Scientist: How does a nanobody cover a helical surface where aromatic rings sit near charged side chains? The target is a carboxymuconolactone decarboxylase-like domain-containing protein from Limosilactobacillus fermentum.

Target: MRDRSFLTVTALITKGAFEQLPYHMQTAKANGITKEEIAEMITQLAFYVGWPNAWSAFNIAKEVWGD

Starting nanobody: QVQLVESGGALVQPGGSLRLSCAASGFTFPIISVRWYRQAPGKEREWVAGMNIFMDVISYEDSVKGRFTISRDDARNTVYLQMNSLKPEDTAVYYCNVISGGEYWGQGTQVTVSS

In silico complex, binder last:
């Protein structure tokens, strides 16, 4: 389930589907993806998906993992 | 114009301590991540420690855990690497690396650990 969560979150960030992203990030966290793992994933994606999309993804991830 | 300036490198004896600074200026995008790398003579540059400022995540390479501490001063836009219990194996040029709308490198500061 972790691998599916990484793929799903990556796809949503890439296409800019930010309405759906919080739900799938919550699922990723429940499947054991850590704050460190999601932070590094988004950082690496930024070079490919563009910084505005990466920034939006960081803000959502911060709310999901940062409480 | 983006600038990264490392400072604090010195010659120290084994067991000693140093604090490295990385002063960042000229960035037009939020700084996402600050990292420290080092390169010993004849070796490839290796990651030492990192801070994801956006997510408040800190991580360390295994050989420096418990000895090195990364921290930051938001008011000065400066990141520090406190290095304790230094060993000859820590001898290297230390580089600051910043992720902010791109990837940026400083020029490096020399740390030498020797009797």
């Amino acid at each position: 389930m972790r691998d599916r969560s990484f793929l799903t979150v990556t796809a949503l960030i890439t296409k800019g589907a930010f309405e759906q992203l919080p739900y799938h990030m919550q699922t990723a966290k429940a499947n054991g993806i850590t704050k460190e793992e999601i932070a590094e994933m988004i950082t690496q994606l930024a070079f490919y998906v563009g910084w505005p999309n990466a920034w939006s993804a960081f803000n959502i991830a911060k709310e999901v993992w940062g409480d | 114009q983006v600038q990264l300036v490392e400072s604090g490198g010195a010659l120290v004896q084994p067991g000693g301590s140093l604090r490295l600074s990385c002063a960042a200026s000229g960035f037009t995008f939020p700084i996402i991540s600050v990292r420290w790398y080092r390169q010993a003579p004849g070796k490839e540059r290796e990651w030492v420690a990192g801070m994801n400022i956006f997510m408040d995540v800190i991580s360390y390479e295994d050989s420096v855990k418990g000895r090195f501490t990364i921290s930051r001063d938001d008011a000065r836009n400066t990141v520090y690497l406190q290095m304790n219990s230094l060993k000859p194996e820590d001898t290297a040029v230390y580089y600051c690396n910043v992720i902010s709308g791109g990837e940026y490198w400083g020029q490096g500061t020399q740390v030498t650990v020797s009797s």

Colleague: Structures and outcomes here are computed rather than measured, with each substitution's effect inferred from how a model rates the predicted interface. Numbering is sequential along each chain. Substitutions are always in the binder, and each mutant is compared with the best design so far, the template.

Scientist: What does tryptophan in place of Asp56 do in CDR2?

Colleague: Asp56 has no consistent target contact. The mutant ranks worse, and its pose is too uncertain to explain why.

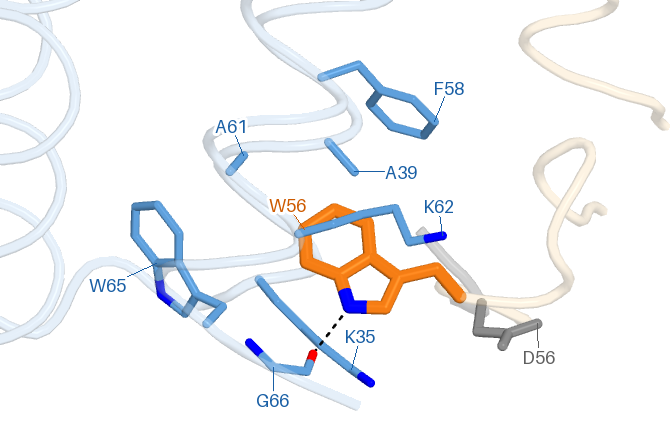
Tryptophan in place of Asp56, with target Lys35 and Lys62; old side chains are gray, new ones orange and target residues blue. These views use one predicted model apiece and draw its polar contacts as dashes; the description keeps to bonds found in a majority of the models.

Scientist: And valine in place of Ile99, in CDR3?

Colleague: Ile99 rests against target Thr43, Phe47 and Trp51. Predicted affinity is essentially unchanged, so isoleucine stays. Valine reaches the same residues, suggesting the extra carbon adds little.

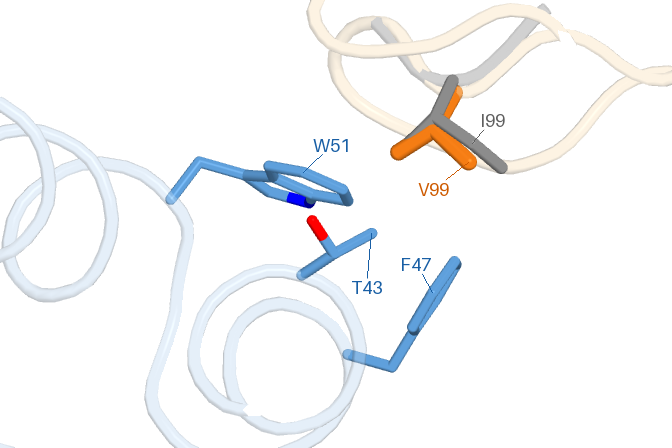
Valine in place of Ile99, with target Thr43, Phe47 and Trp51.

Scientist: What about tyrosine in place of Gly101 and arginine in place of Gly102?

Colleague: Both CDR3 glycines graze target Trp51, and Gly102 also brushes Phe47. The pair is predicted to boost binding and joins the template. Tyr101 lies against target Trp51 and forms a backbone hydrogen bond with it, while Arg102 only skims Phe47, which binder Glu103 no longer contacts. Covering the indole ring plausibly helps, though neither substitution is isolated.

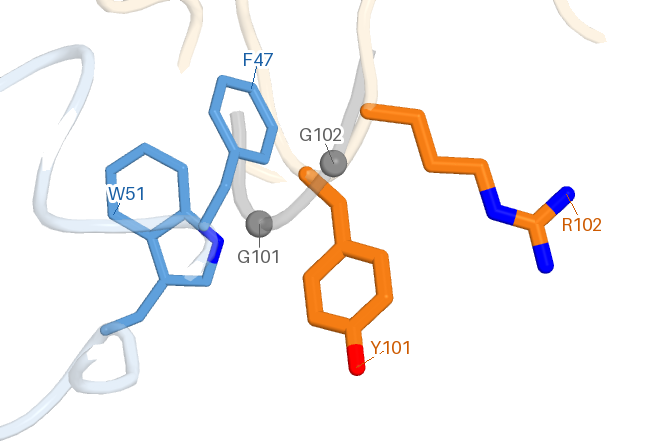
Tyrosine and arginine in place of Gly101 and Gly102, with target Phe47 and Trp51.

Scientist: Suppose CDR2 has threonine in place of both Ile58 and Ser59?

Colleague: Ser59 contacts target Glu36, which Ile58 hardly reaches. This ranks about the same, leaving the template unchanged. Thr59 keeps that contact and Thr58 has no lasting one, so the interface changes little.

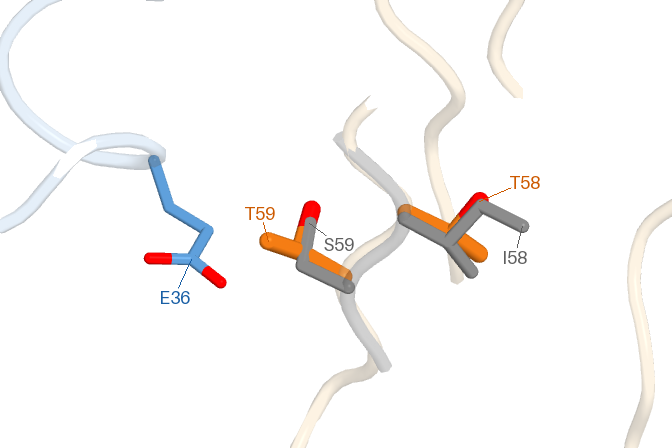
Threonine in place of Ile58 and Ser59, with target Glu36.

Scientist: How does valine in place of Phe54 fare?

Colleague: That CDR2 ring meets target Trp55, Phe58 and Asn59. Predicted affinity rises, and valine is kept. It retains both aromatic partners but loses Asn59, while binder Phe29 leaves target Trp55. A compact hydrophobic group may fit these rings more comfortably.

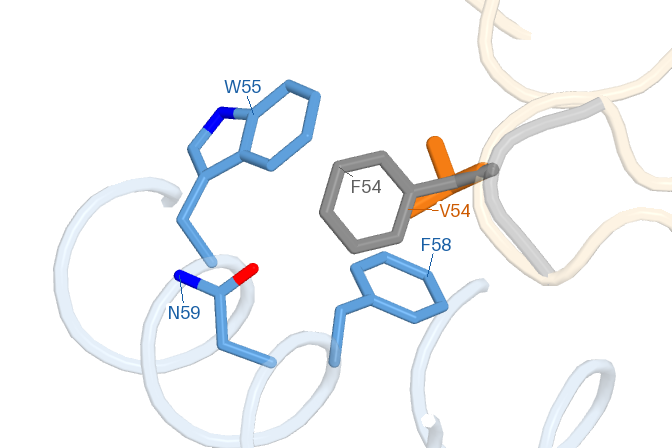
Valine in place of Phe54, with target Trp55, Phe58 and Asn59.

Scientist: What of arginine in place of Pro30, in CDR1, with glycine in place of Arg102?

Colleague: Pro30 sits against target Trp55, and Arg102 skims Phe47. The mutant ranks worse. Arg30 still meets Trp55 and Gly102 grazes Phe47 and Trp51, but binder Phe29 loses its Trp51 contact. Giving up proline and adding glycine may loosen both loops.

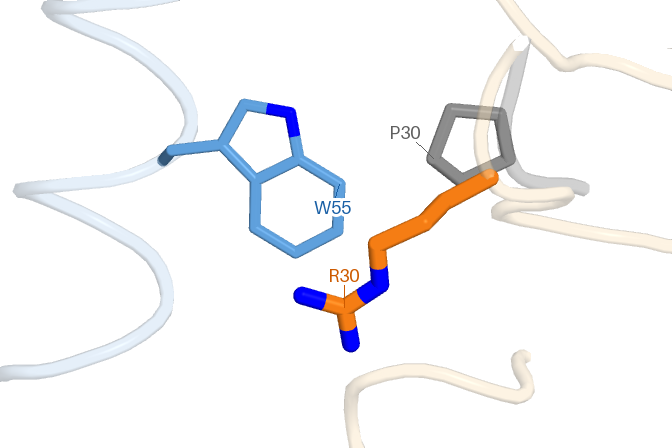
Arginine in place of Pro30, with target Trp55.

Scientist: And aspartate in place of Phe29, with threonine in place of Val57?

Colleague: Phe29 in CDR1 touches target Trp51; Val57 in CDR2 touches Lys35 and Glu36. This ranks better and becomes the template. Asp29 has no steady partner, while Thr57 keeps valine's. Binder Ile99 gains packing against target Trp51, and Tyr101 a hydrogen bond to target Trp55. Either threonine's polarity beside charged residues or the CDR3 adjustment could contribute.

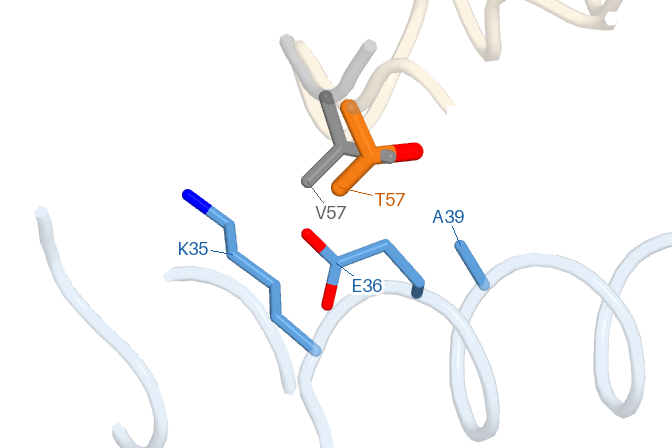
Threonine in place of Val57, with target Lys35, Glu36 and Ala39.

Scientist: What happens with glycine in place of Val54 and leucine in place of Met55?

Colleague: Val54 contacts target Trp55 and Phe58. Met55 spans target Lys35, Ala39, Phe58, Ala61 and Lys62, with a backbone hydrogen bond to Lys35. Predicted affinity falls sharply. Leucine preserves methionine's contacts and adds target Ile38, but glycine scarcely reaches the rings, and binder Pro30 loses Trp55. Lost packing is a likely cause, although leucine may share the blame.

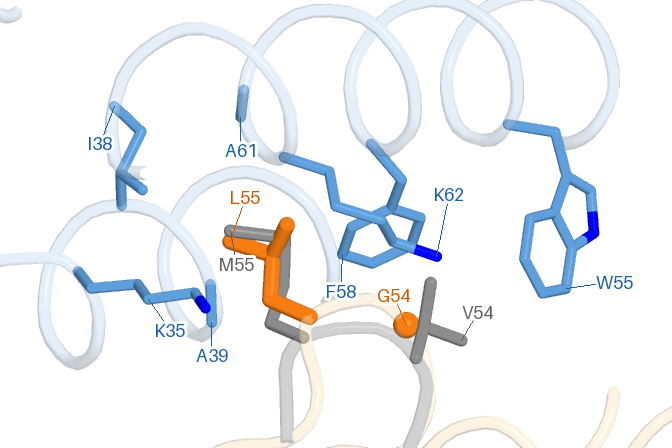
Glycine and leucine in place of Val54 and Met55, with target Lys35, Ile38, Trp55 and Phe58.

Scientist: How about leucine in place of Ser33 and glycine in place of Thr57?

Colleague: Ser33 in CDR1 brushes target Thr43, while Thr57 leans on Lys35 and Glu36. The mutant ranks far worse. Leu33 now contacts Thr43 and binder Ile99 no longer does. Gly57 hardly touches its partners, and the backbone hydrogen bond to target Lys35 passes from binder Met55 to Asp56. Crowding, a shifted CDR2 or both may be responsible.

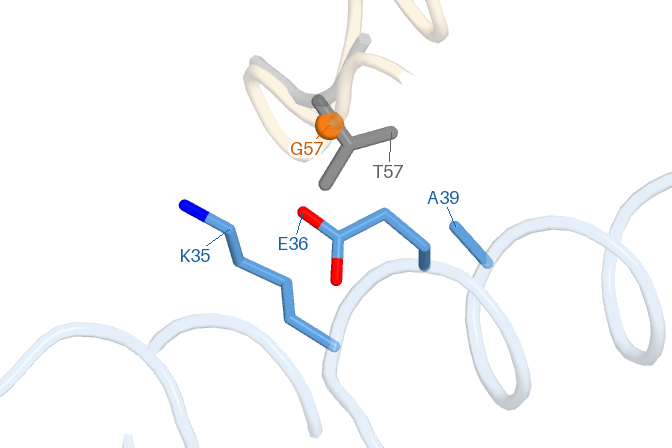
Glycine in place of Thr57, with target Lys35, Glu36 and Ala39.

Scientist: Take valine in place of Ile32, with leucine in place of Tyr101.

Colleague: Ile32 in CDR1 touches target Trp51, Trp55 and Phe58; Tyr101 covers Trp51 and hydrogen-bonds to Trp55. Together these substitutions are predicted to diminish binding. Both keep their packing partners, but leucine cannot supply the hydrogen bond, which may explain the decline.

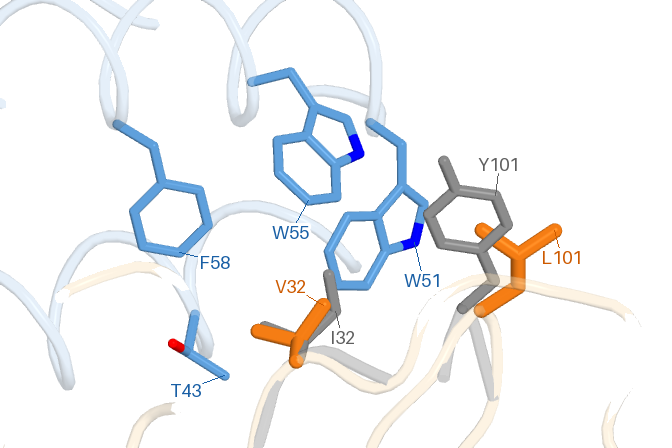
Valine and leucine in place of Ile32 and Tyr101, with target Trp51, Trp55 and Phe58.

Scientist: And histidine in place of Thr57, with valine in place of Ile99?

Colleague: Thr57 adjoins target Lys35 and Glu36; Ile99 meets Thr43, Phe47 and Trp51. Predicted affinity falls. Those contacts survive, and binder Ser59 gains one with Glu36, so contacts don't explain it. Valine alone is neutral in the starting design, making histidine the likelier cause.

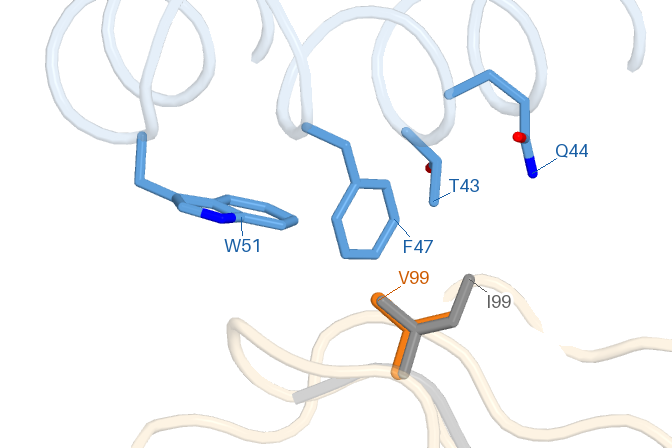
Valine in place of Ile99, with target Thr43, Gln44, Phe47 and Trp51.

Scientist: What about leucine in place of Ile32 and histidine in place of Tyr101?

Colleague: Both original residues engage target Trp51 and Trp55, and Ile32 also meets Phe58. This one ranks much worse. Leu32 retains its partners, but His101 merely grazes target Phe47 and Trp51, without the Trp55 hydrogen bond. Losing both packing and bonding there probably matters.

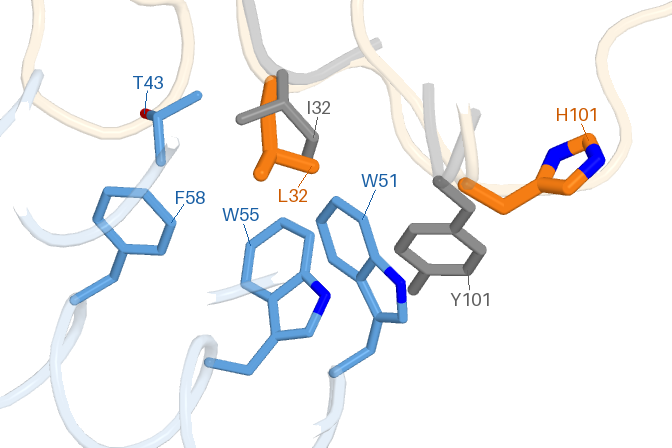
Leucine and histidine in place of Ile32 and Tyr101, with target Trp51, Trp55 and Phe58.

Scientist: What does arginine in place of Thr57 do alone?

Colleague: Threonine lies against target Lys35 and Glu36. Arginine is predicted to diminish binding. It touches both and forms a salt bridge with Glu36, but brings positive charge close to Lys35. Repulsion or bulk may outweigh the bridge.

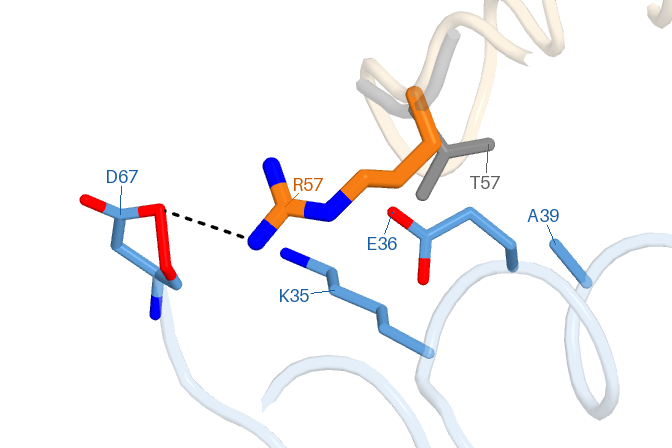
Arginine in place of Thr57, with target Lys35 and Glu36.

Scientist: Consider methionine in place of Arg35 and arginine in place of Ile99.

Colleague: Binder Arg35, in CDR1, forms a salt bridge with target Glu40; Ile99 contacts Thr43, Phe47 and Trp51. The mutant ranks worse. Met35 barely reaches Glu40, and Arg99 takes over the bridge but loses Trp51, while binder Ile32 gains Thr43. Relocating the charge apparently fails to replace the original arrangement.

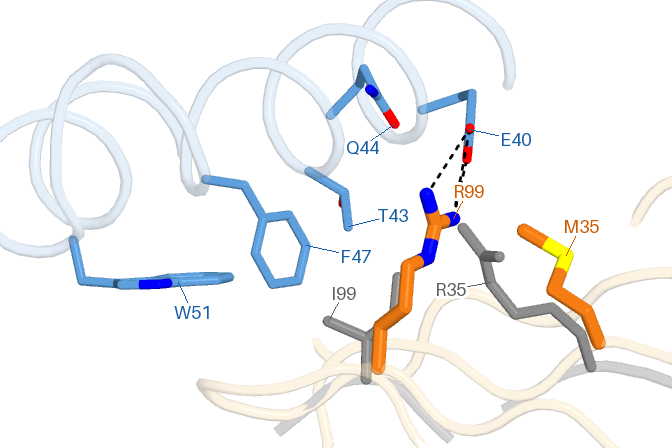
Methionine and arginine in place of Arg35 and Ile99, with target Glu40, Thr43, Phe47 and Trp51.

Scientist: And glutamate in place of Ile58, with leucine in place of Tyr101?

Colleague: Binder Ile58 grazes target Glu36, while Tyr101 engages Trp51 and Trp55. Predicted affinity falls steeply. Leu101 keeps Trp51 but lacks the hydrogen bond, and Glu58 only brushes Glu36. The missing bond and neighboring negative charges could both contribute.

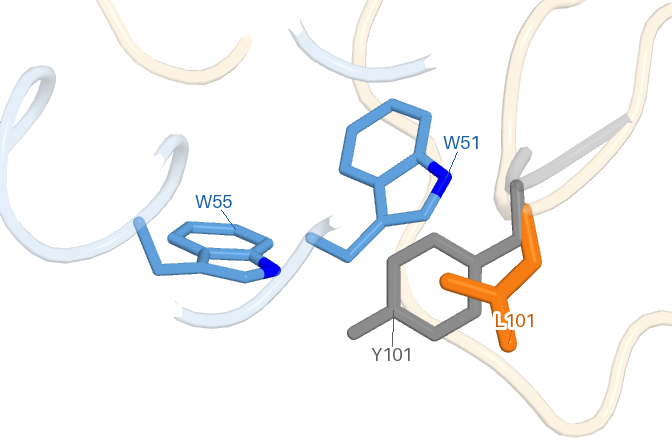
Leucine in place of Tyr101, with target Trp51 and Trp55.

Scientist: What follows from leucine in place of Ser33 and phenylalanine in place of Tyr101?

Colleague: Ser33 skims target Thr43; Tyr101 covers Trp51 and bonds to Trp55. The pair is predicted to diminish binding greatly. Leu33 meets target Trp51, and Phe101 touches Trp51, Pro52 and Trp55 without hydrogen bonding. Binder Val54 gains target Asn59, but binder Arg35 loses its salt bridge, and binder Asn52 loses its Ala39 contact and Thr43 hydrogen bond. The nanobody seems to shift away from its polar anchors.

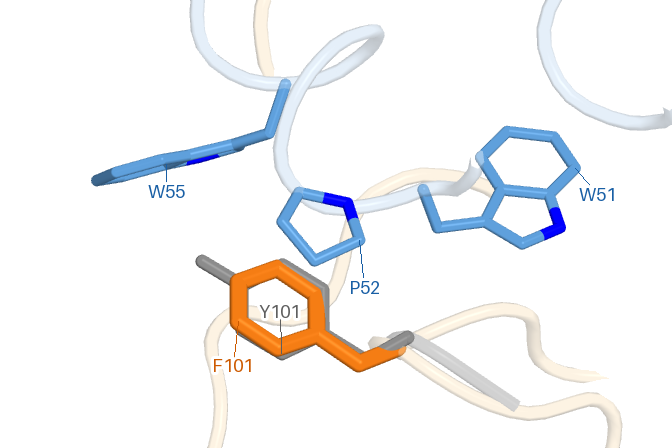
Phenylalanine in place of Tyr101, with target Trp51, Pro52 and Trp55, and the old binder overlaid on the new pose.

Scientist: How about phenylalanine in place of Met55 and methionine in place of Tyr101?

Colleague: Met55 nestles among target Lys35, Ala39, Phe58, Ala61 and Lys62, and Tyr101 engages Trp51 and Trp55. The mutant ranks far worse. No reliable pose emerges, so crowding by the new ring is only a guess.

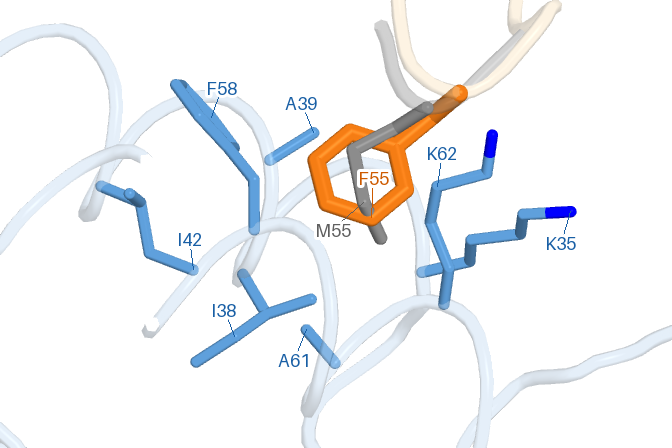
Phenylalanine in place of Met55, with target Lys35, Ala39, Phe58, Ala61 and Lys62.

Scientist: Which design is best overall?

Colleague: The template carrying Asp29, Val54, Thr57, Tyr101 and Arg102. It ranks far better than the start, with a confidently predicted interface.

Its sequence: QVQLVESGGALVQPGGSLRLSCAASGFTDPIISVRWYRQAPGKEREWVAGMNIVMDTISYEDSVKGRFTISRDDARNTVYLQMNSLKPEDTAVYYCNVISYREYWGQGTQVTVSS

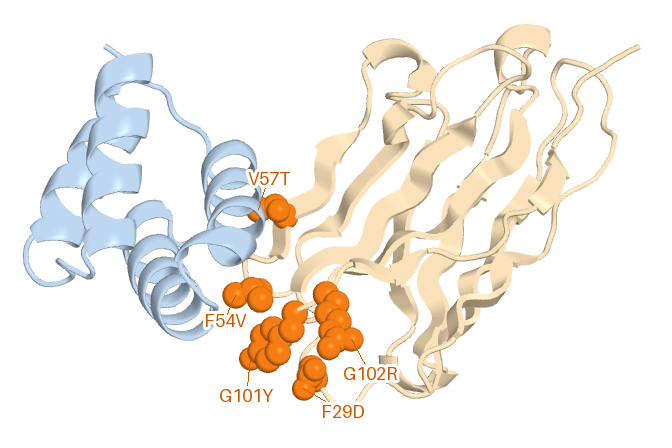
The final complex, with the target pale blue, the binder pale orange and side chains differing from the start as orange spheres.

Scientist: So what does this target want from a binder?

Colleague: The predictions favor compact hydrophobic side chains against its aromatic rings, supplied by binder Pro30, Ile32, Val54 and Ile99, with flexible Met55 alongside. Tyr101 offers a ring for target Trp51 and a hydrogen bond for Trp55; every mutant replacing it ranks worse, though each carries another substitution. The binder's polar anchors are Arg35 to target Glu40, Asn52 to Thr43, and Met55's backbone hydrogen bond to Lys35. Beside target Lys35 and Glu36, a small uncharged residue such as Thr57 appears best.

The predictions disfavor tryptophan at binder position 56 and arginine at 57, and prefer valine to phenylalanine at 54. On paired evidence only, they also argue against glycine at 54 or 57, leucine at 33, and moving the salt bridge from 35 to 99.